Designing a minibinder against a LuxR-related regulator from Hafnia

A tyrosine sits one place from the end of the target chain, and the starting minibinder gathers side chains from its third and fourth helices around it. The target is a LuxR C-terminal-related transcriptional regulator from Hafnia, possibly just one domain of it. None of these binders has been made or tested, so all structures and binding effects are predictions.

Target sequence: MNIISYTKNNYLHNAVRYIAELTESEVHTANTHNKSAQSSFDHVILFDDQHPTENLLLLSSYKKFRFGEKILILSDFIPAGLVARFIREKCELVVQSSKSISLDWLKTFKFSDSFTSEHTTADLFYQPLLTYTEKLFLHAFAETNTNLELTRKLKIKLKTASSHRRSIMRKLGVFHISMLLRYTNDKNFLCILSYL

Starting binder: MSLSPEEMERLVDEAEREARGDPRRLLRLLLRLARRAERSGNPERDLHRLSKIAFFRLAEIDPEAALEFAHILPEAEERRRRRR

Predicted starting complex, target first:
């Protein structure tokens, strides 16, 4: 198991080191690859949720994922559907809150609940996740405070706005609008979503 | 005439070689390529594909340059739409 830390959060880093010691695994800083004690994951990646865009960029530049590898990402911010678009090899992905990590969780984890990376083929990489209209919707959503303001800005009906919002949330793997608001309030993150 | 993704990769490879590891020079070269894609027969598709390739190549060298690239193109596209 390889542990990759993009976080500067000492609490999170120390928590993963503790878990790694219990599983006889070793923790390394970013881009370190060591084989350690047996584990359900080939890679464990600790995101810094205060710098999620930088972490996605570092993840996108990581060239050593292999077909069929198993990746755990620890983050309270990143949607799984988005992360899946930043990994170019077909891998099994789990995005998990650092608050729910425990020895009991590791013992009971079943990989059948994972996502599959969507960036395993050239066709998927070059196809946009969001439609042009959905990208316009997101930018307007970031600039407005109410559905009424949003519909006036885009010159669409409330029903159409709700449809766009639901479609975007489904594509990103987002279940709560509060998370969509967090994503659109980060200018860099909003910009990255436009590429997908 | 639109470029294939393979041709776009080759153009980005050439720009990367010309930049010789300088992320600021690579950024400028990639922006120039993106402006050419805006003039293509299918600028929305070609700009998207080229921008995605370029963005990830910049990220390998300098994440800050990649973010700068990512902000420039959406702003230019929005200004173009407003002029209509």

That tyrosine is Tyr195. Every replacement is in the binder, and each mutant is compared with the parent sequence, the best design so far, which changes only when a mutant improves on it.

We begin with p.Phe56His + p.Glu78Ala. Phe56, in helix 3, packs against target Ser60, Phe86 and Phe125, while Glu78, in helix 4, lies near target Glu143. My guess from the modelling is that the pair greatly strengthens binding, and it becomes the parent sequence. His56 keeps the packing and hydrogen-bonds to the target's Ser60 backbone, while Ala78 removes a likely repulsion. Either could be responsible.

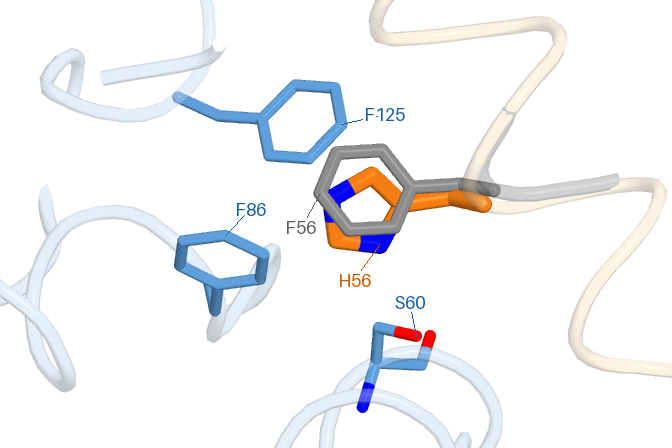
Position 56 in p.Phe56His beside Ser60, Phe86 and Phe125, with the old side chain gray, the new one orange and target residues blue. These views use one predicted model apiece and draw its polar contacts as dashes; only those that persist from model to model count as bonds in the text.

In p.His56Phe + p.Leu73Arg, the histidine reverts and a helix 4 leucine touching target Ser194 and Tyr195 changes. The model suggests lower affinity than before. Phe56 packs without the hydrogen bond, and Arg73 keeps only the target tyrosine, where a charged group may be less suitable than leucine.

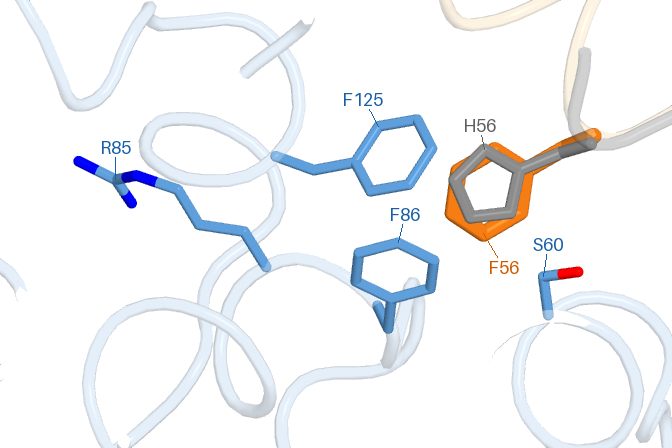
p.His56Phe with target Ser60, Arg85, Phe86 and Phe125.

Next is p.Leu31Val + p.Ala70Ile. Leu31, in helix 2, has no steady target contact; Ala70, in helix 4, rests on target Tyr195 and bonds to it through the backbone. The predicted affinity exceeds that of the parent sequence, and both replacements are carried forward. Ile70 reaches target Cys191, Ile192 and Leu196, and binder His48 gains backbone hydrogen bonds to target Tyr126 and Leu196. Filling a hydrophobic patch is the likely benefit, though Val31 could act through the fold.

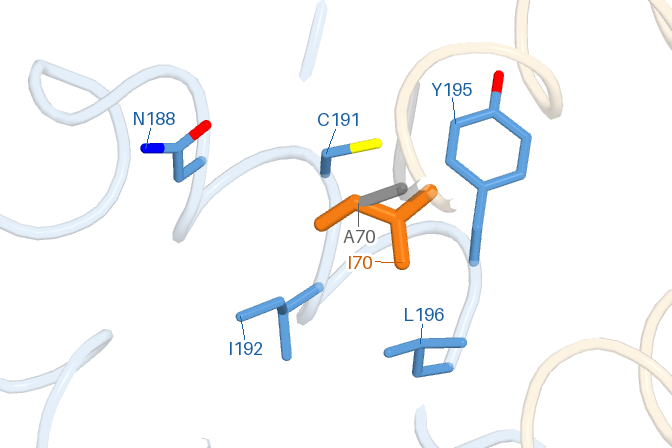
p.Ala70Ile with target Asn188, Cys191, Ile192, Tyr195 and Leu196.

Consider p.His48Thr + p.Pro74Tyr. Besides those bonds, His48 in helix 3 packs along the target's Tyr126 to Pro128 loop and Leu196; Pro74 in helix 4 touches target Cys191 and Tyr195. Adding this pair should make predicted binding weaker. Thr48 retains only Pro128, probably being too short to bridge the loop and chain end. Tyr74 finds target His139, Lys187 and Leu190 but leaves Tyr195.

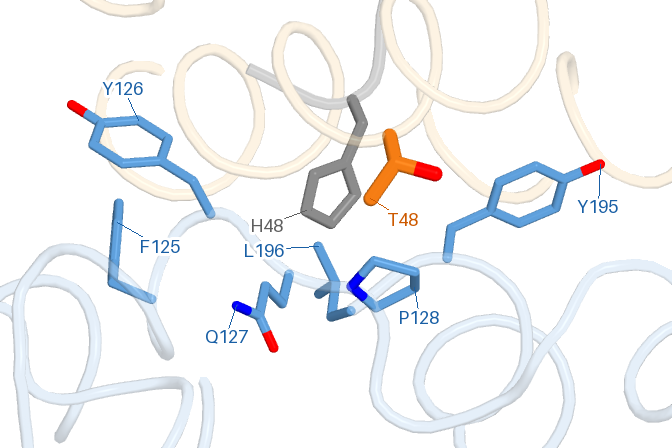
p.His48Thr with target Phe125 to Pro128, Tyr195 and Leu196.

The mutant p.Ile70Lys + p.Arg81Ile alters the isoleucine on the hydrophobic patch and a helix 4 arginine that packs against and hydrogen-bonds to target Tyr132. I expect this to weaken binding severely. No reliable bound arrangement emerges. Burying lysine's charge among nonpolar side chains is a plausible cause.

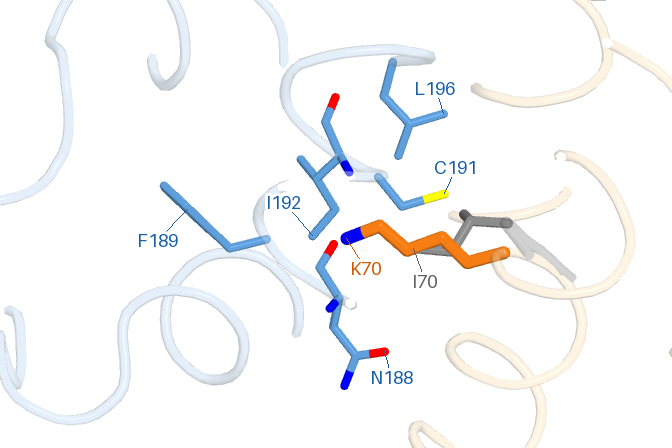
p.Ile70Lys laid onto the parent's pose, with target Asn188, Phe189, Cys191, Ile192 and Leu196.

In p.Glu9Asp + p.His71Phe, the original glutamate in helix 1 forms a salt bridge with target Arg88, and the histidine in helix 4 touches target Lys187 and Cys191 and hydrogen-bonds to Asn188. The model puts affinity far lower than before. Asp9 keeps the bridge and Phe71 keeps the packing, but the Asn188 bond disappears, as does binder His48's bond to target Leu196. A polar ring seems to suit position 71 better.

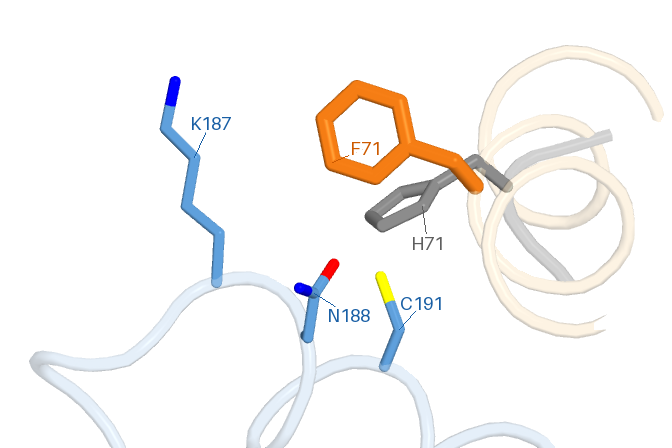
p.His71Phe with target Lys187, Asn188 and Cys191.

Now take p.Phe55Pro + p.Ile70Met. Phe55, in helix 3, lies against target Leu57, Ser60, Phe86 and Leu196, the last shared with Ile70. The computed affinity trails far behind that of the parent sequence, and the binder finds no dependable placement. Proline removes the ring and may disrupt the helix, so this says little about methionine alone.

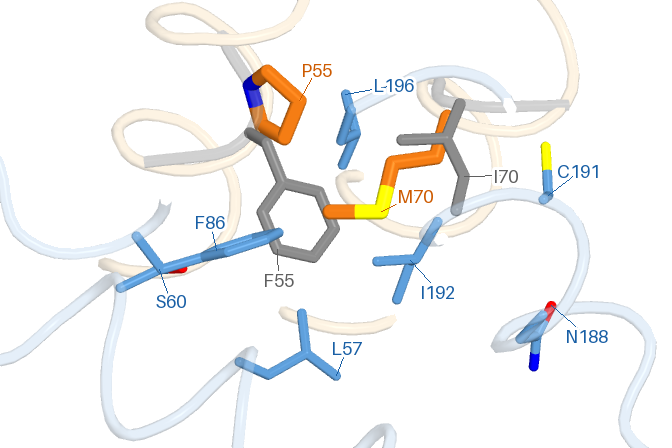
p.Ile70Met and p.Phe55Pro laid onto the parent's pose, with target Leu57, Ser60, Phe86, Cys191, Ile192 and Leu196.

Helix 3 carries both halves of p.Lys52Trp + p.Ala59Ser. Lys52 hydrogen-bonds to the target backbone at Arg85 and Leu196 and lies along Phe125 and Tyr126; Ala59 touches target Leu57. These replacements are expected to make binding much weaker. Trp52 keeps the Leu196 bond but shifts toward Arg85 and Phe86, while Ser59 trades its hydrophobic contact for a bond to target Ser60. The binder's Glu9 salt bridge also goes, suggesting that the bulky ring unsettles its surroundings.

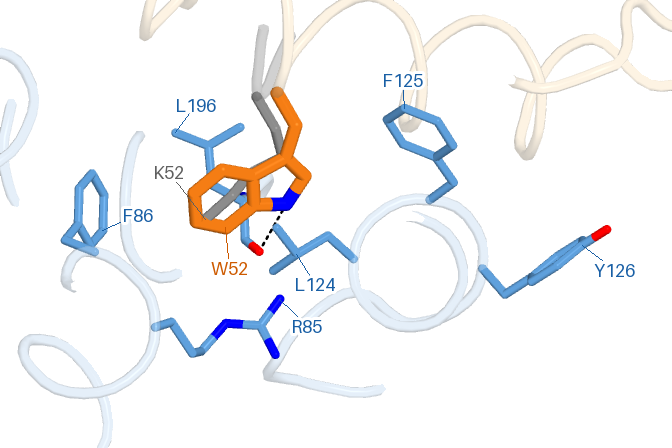
p.Lys52Trp with target Arg85, Phe86, Leu124 to Tyr126 and Leu196.

With p.Arg49Phe + p.Phe55Arg, the residues replaced are a helix 3 arginine resting on target Tyr126 and the phenylalanine between target Leu57 and Phe86. My prediction is that binding weakens sharply. The complex cannot be modelled with confidence. Arginine, like proline, probably fails to supply the hydrophobic bulk needed at position 55, although Phe49 may contribute.

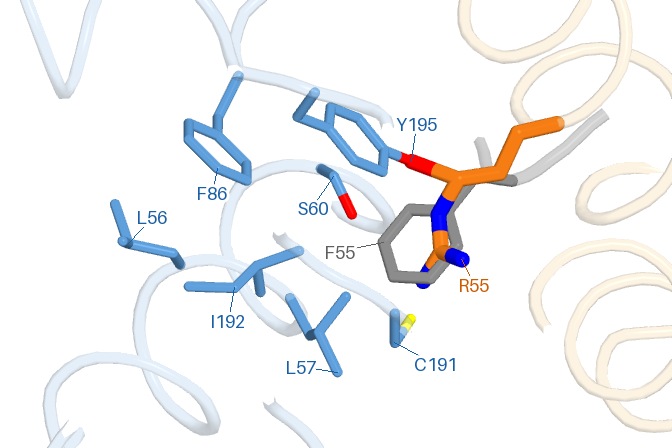
p.Phe55Arg with target Leu56, Leu57, Ser60, Phe86, Cys191, Ile192 and Tyr195.

Then comes p.His56Met + p.Arg81Ile. In the current parent sequence His56 keeps its packing and bonds to the target's Phe86 backbone, while Arg81 holds target Tyr132. The model leaves affinity about where it was, so the parent sequence stays. Met56 packs against the same residues without a hydrogen bond, and Ile81 only grazes Tyr132. Neither bond looks essential, which points to Lys70 as the cause when Ile81 appeared earlier.

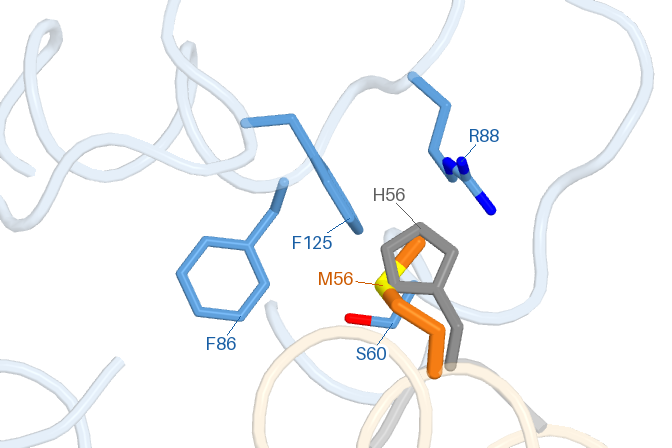
p.His56Met with target Ser60, Phe86, Arg88 and Phe125.

In p.Glu60Arg + p.Arg81Tyr, the glutamate of helix 3 starts against target Ser61 and Lys63, forming a salt bridge with the latter, and the arginine starts on target Tyr132. Predicted affinity roughly equals that of the parent sequence, which is retained. Arg60 preserves the packing despite facing a like charge, and Tyr81 still meets Tyr132. The salt bridge apparently adds little.

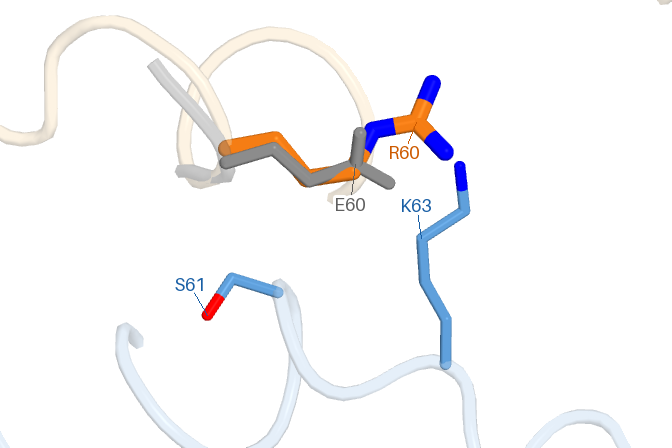
p.Glu60Arg with target Ser61 and Lys63.

The pair p.Glu60Thr + p.Leu73Asn changes that same glutamate on target Ser61 and Lys63, along with the leucine on target Tyr195. Modelled binding becomes much weaker. Thr60 scarcely reaches its neighbours, and Asn73 has no steady contact. Since charge reversal at 60 is tolerated, lost packing at one or both positions is the likelier explanation.

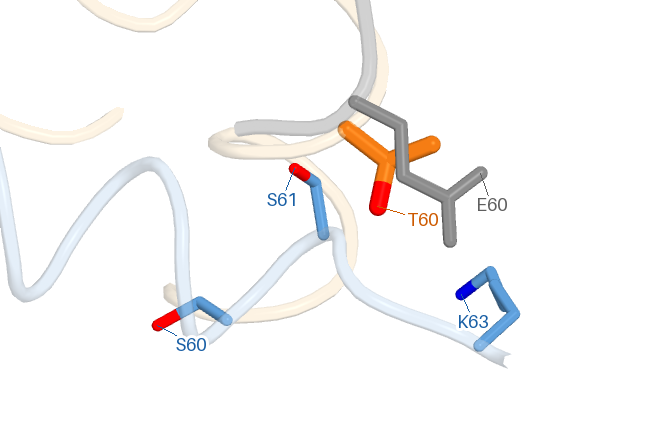
p.Glu60Thr with target Ser60, Ser61 and Lys63.

Adjacent residues change in p.Leu73Met + p.Pro74Glu; both originally touch target Tyr195, and the proline also meets Cys191. My guess from the prediction is that binding weakens greatly. No trustworthy complex results. Methionine is a conservative replacement, so a charge beside this nonpolar surface is the more obvious suspect, though the two are not separated.

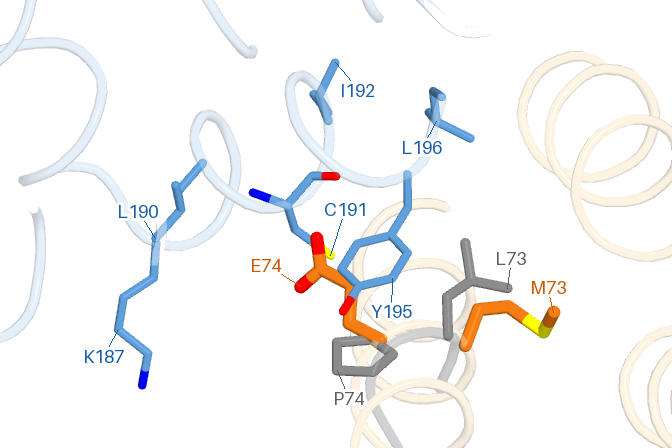
p.Pro74Glu and p.Leu73Met laid onto the parent's pose, with target Lys187, Leu190 to Ile192, Tyr195 and Leu196.

The mutant p.His48Arg + p.His56Phe replaces the histidine spanning the target's Tyr126 loop and Leu196, and the one against target Ser60, Phe86 and Phe125. The model suggests much lower affinity. Arg48 keeps only Pro128, Phe56 packs without bonding, and binder Arg49 and Lys52 lose target Tyr126. Length alone evidently cannot substitute for the ring at 48, though Phe56 may share the cost.

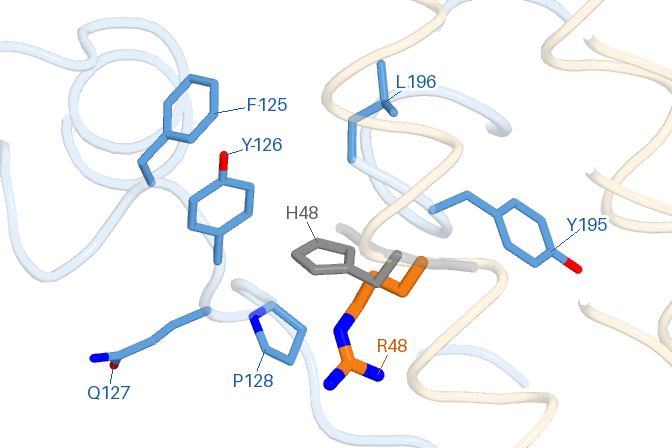
p.His48Arg with target Phe125 to Pro128, Tyr195 and Leu196.

For p.Leu73Lys + p.Glu77Asp, both original residues meet target Tyr195 from helix 4, the leucine by packing and the glutamate by a hydrogen bond; Glu77 also pairs with target Lys135. Computed affinity trails that of the parent sequence. Lys73 still touches the tyrosine, but Asp77 loses both polar links and rests on target Leu136, probably because it is one carbon shorter.

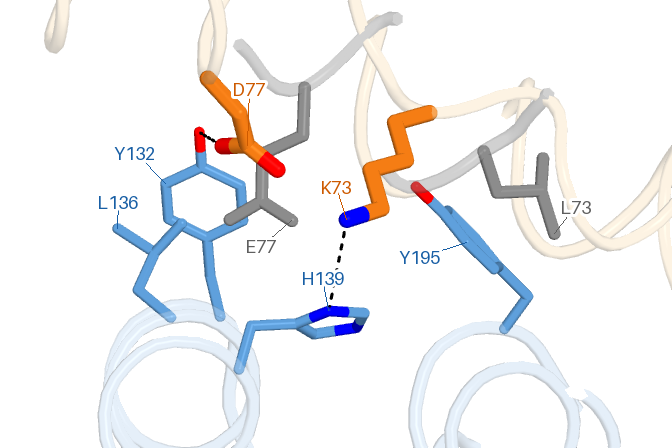
p.Glu77Asp and p.Leu73Lys, with the parent laid onto the new pose, beside target Tyr132, Leu136, His139 and Tyr195.

In p.His48Tyr + p.Pro74Ile, the histidine along the target's Tyr126 loop and the proline on target Cys191 and Tyr195 change together. This should make predicted binding weaker. Yet Tyr48 keeps the packing and bonds to target Arg85 and the backbones of Gln127 and Leu196, while Ile74 keeps proline's partners. The contacts do not explain the decline.

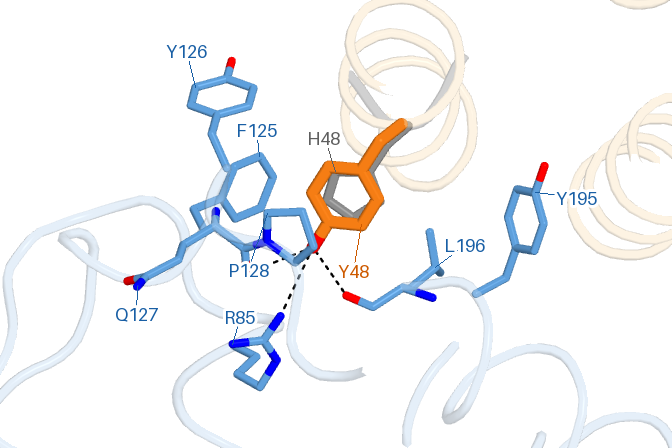
p.His48Tyr with target Arg85, Phe125 to Pro128, Tyr195 and Leu196.

In helix 4, p.Ala66Ile + p.Ile70Gln replaces an alanine that only brushes target Leu57 and the isoleucine on target Cys191, Ile192 and Leu196. I expect a large loss of binding. The model settles on no credible complex. Polar glutamine may suit the patch poorly, and Ile66 may crowd a tight space.

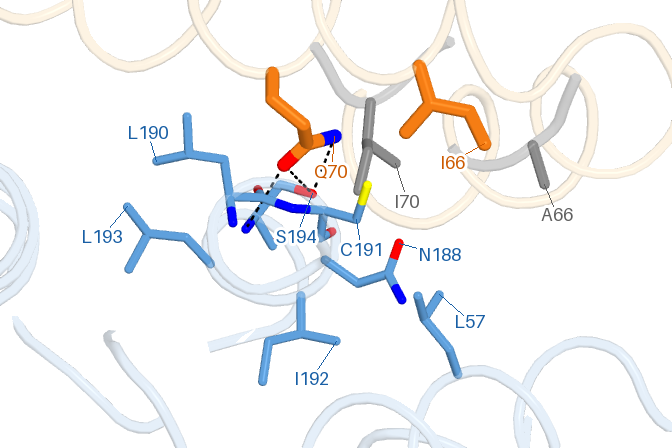
p.Ile70Gln and p.Ala66Ile with target Leu57, Asn188 and Leu190 to Ser194.

The best design overall carries p.Leu31Val + p.Phe56His + p.Ala70Ile + p.Glu78Ala. Its interface is modelled confidently, and its predicted binding is far better than the starting binder's.

Final binder: MSLSPEEMERLVDEAEREARGDPRRLLRLLVRLARRAERSGNPERDLHRLSKIAFHRLAEIDPEAALEFIHILPEAEARRRRRR

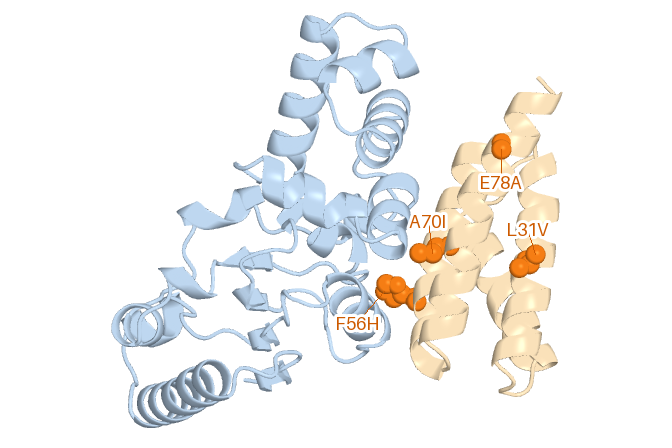
The whole final complex, with the target pale blue, the binder pale orange and side chains that differ from the start as orange spheres.

Because replacements come in pairs, what this target wants remains an inference. The predictions favor a hydrophobic centre, with binder Phe55 against target Leu57 and Phe86, Ile70 on Cys191, Ile192 and Leu196, and Leu73 and Pro74 against Tyr195. Around it they favor precisely sized polar residues: binder His48 and slender Lys52 between the target's Tyr126 loop and chain end, His71 at Asn188, and Glu77 reaching Lys135 and Tyr195.

Binder position 56 appears to accept histidine or methionine more readily than phenylalanine. Position 60 seems to need length more than a particular charge, position 81 is permissive, and alanine at 78 avoids an acid near target Glu143. The predictions argue against charged or polar groups in the hydrophobic centre, proline within helix 3, bulk at 52, and shortening side chains that must reach a polar partner.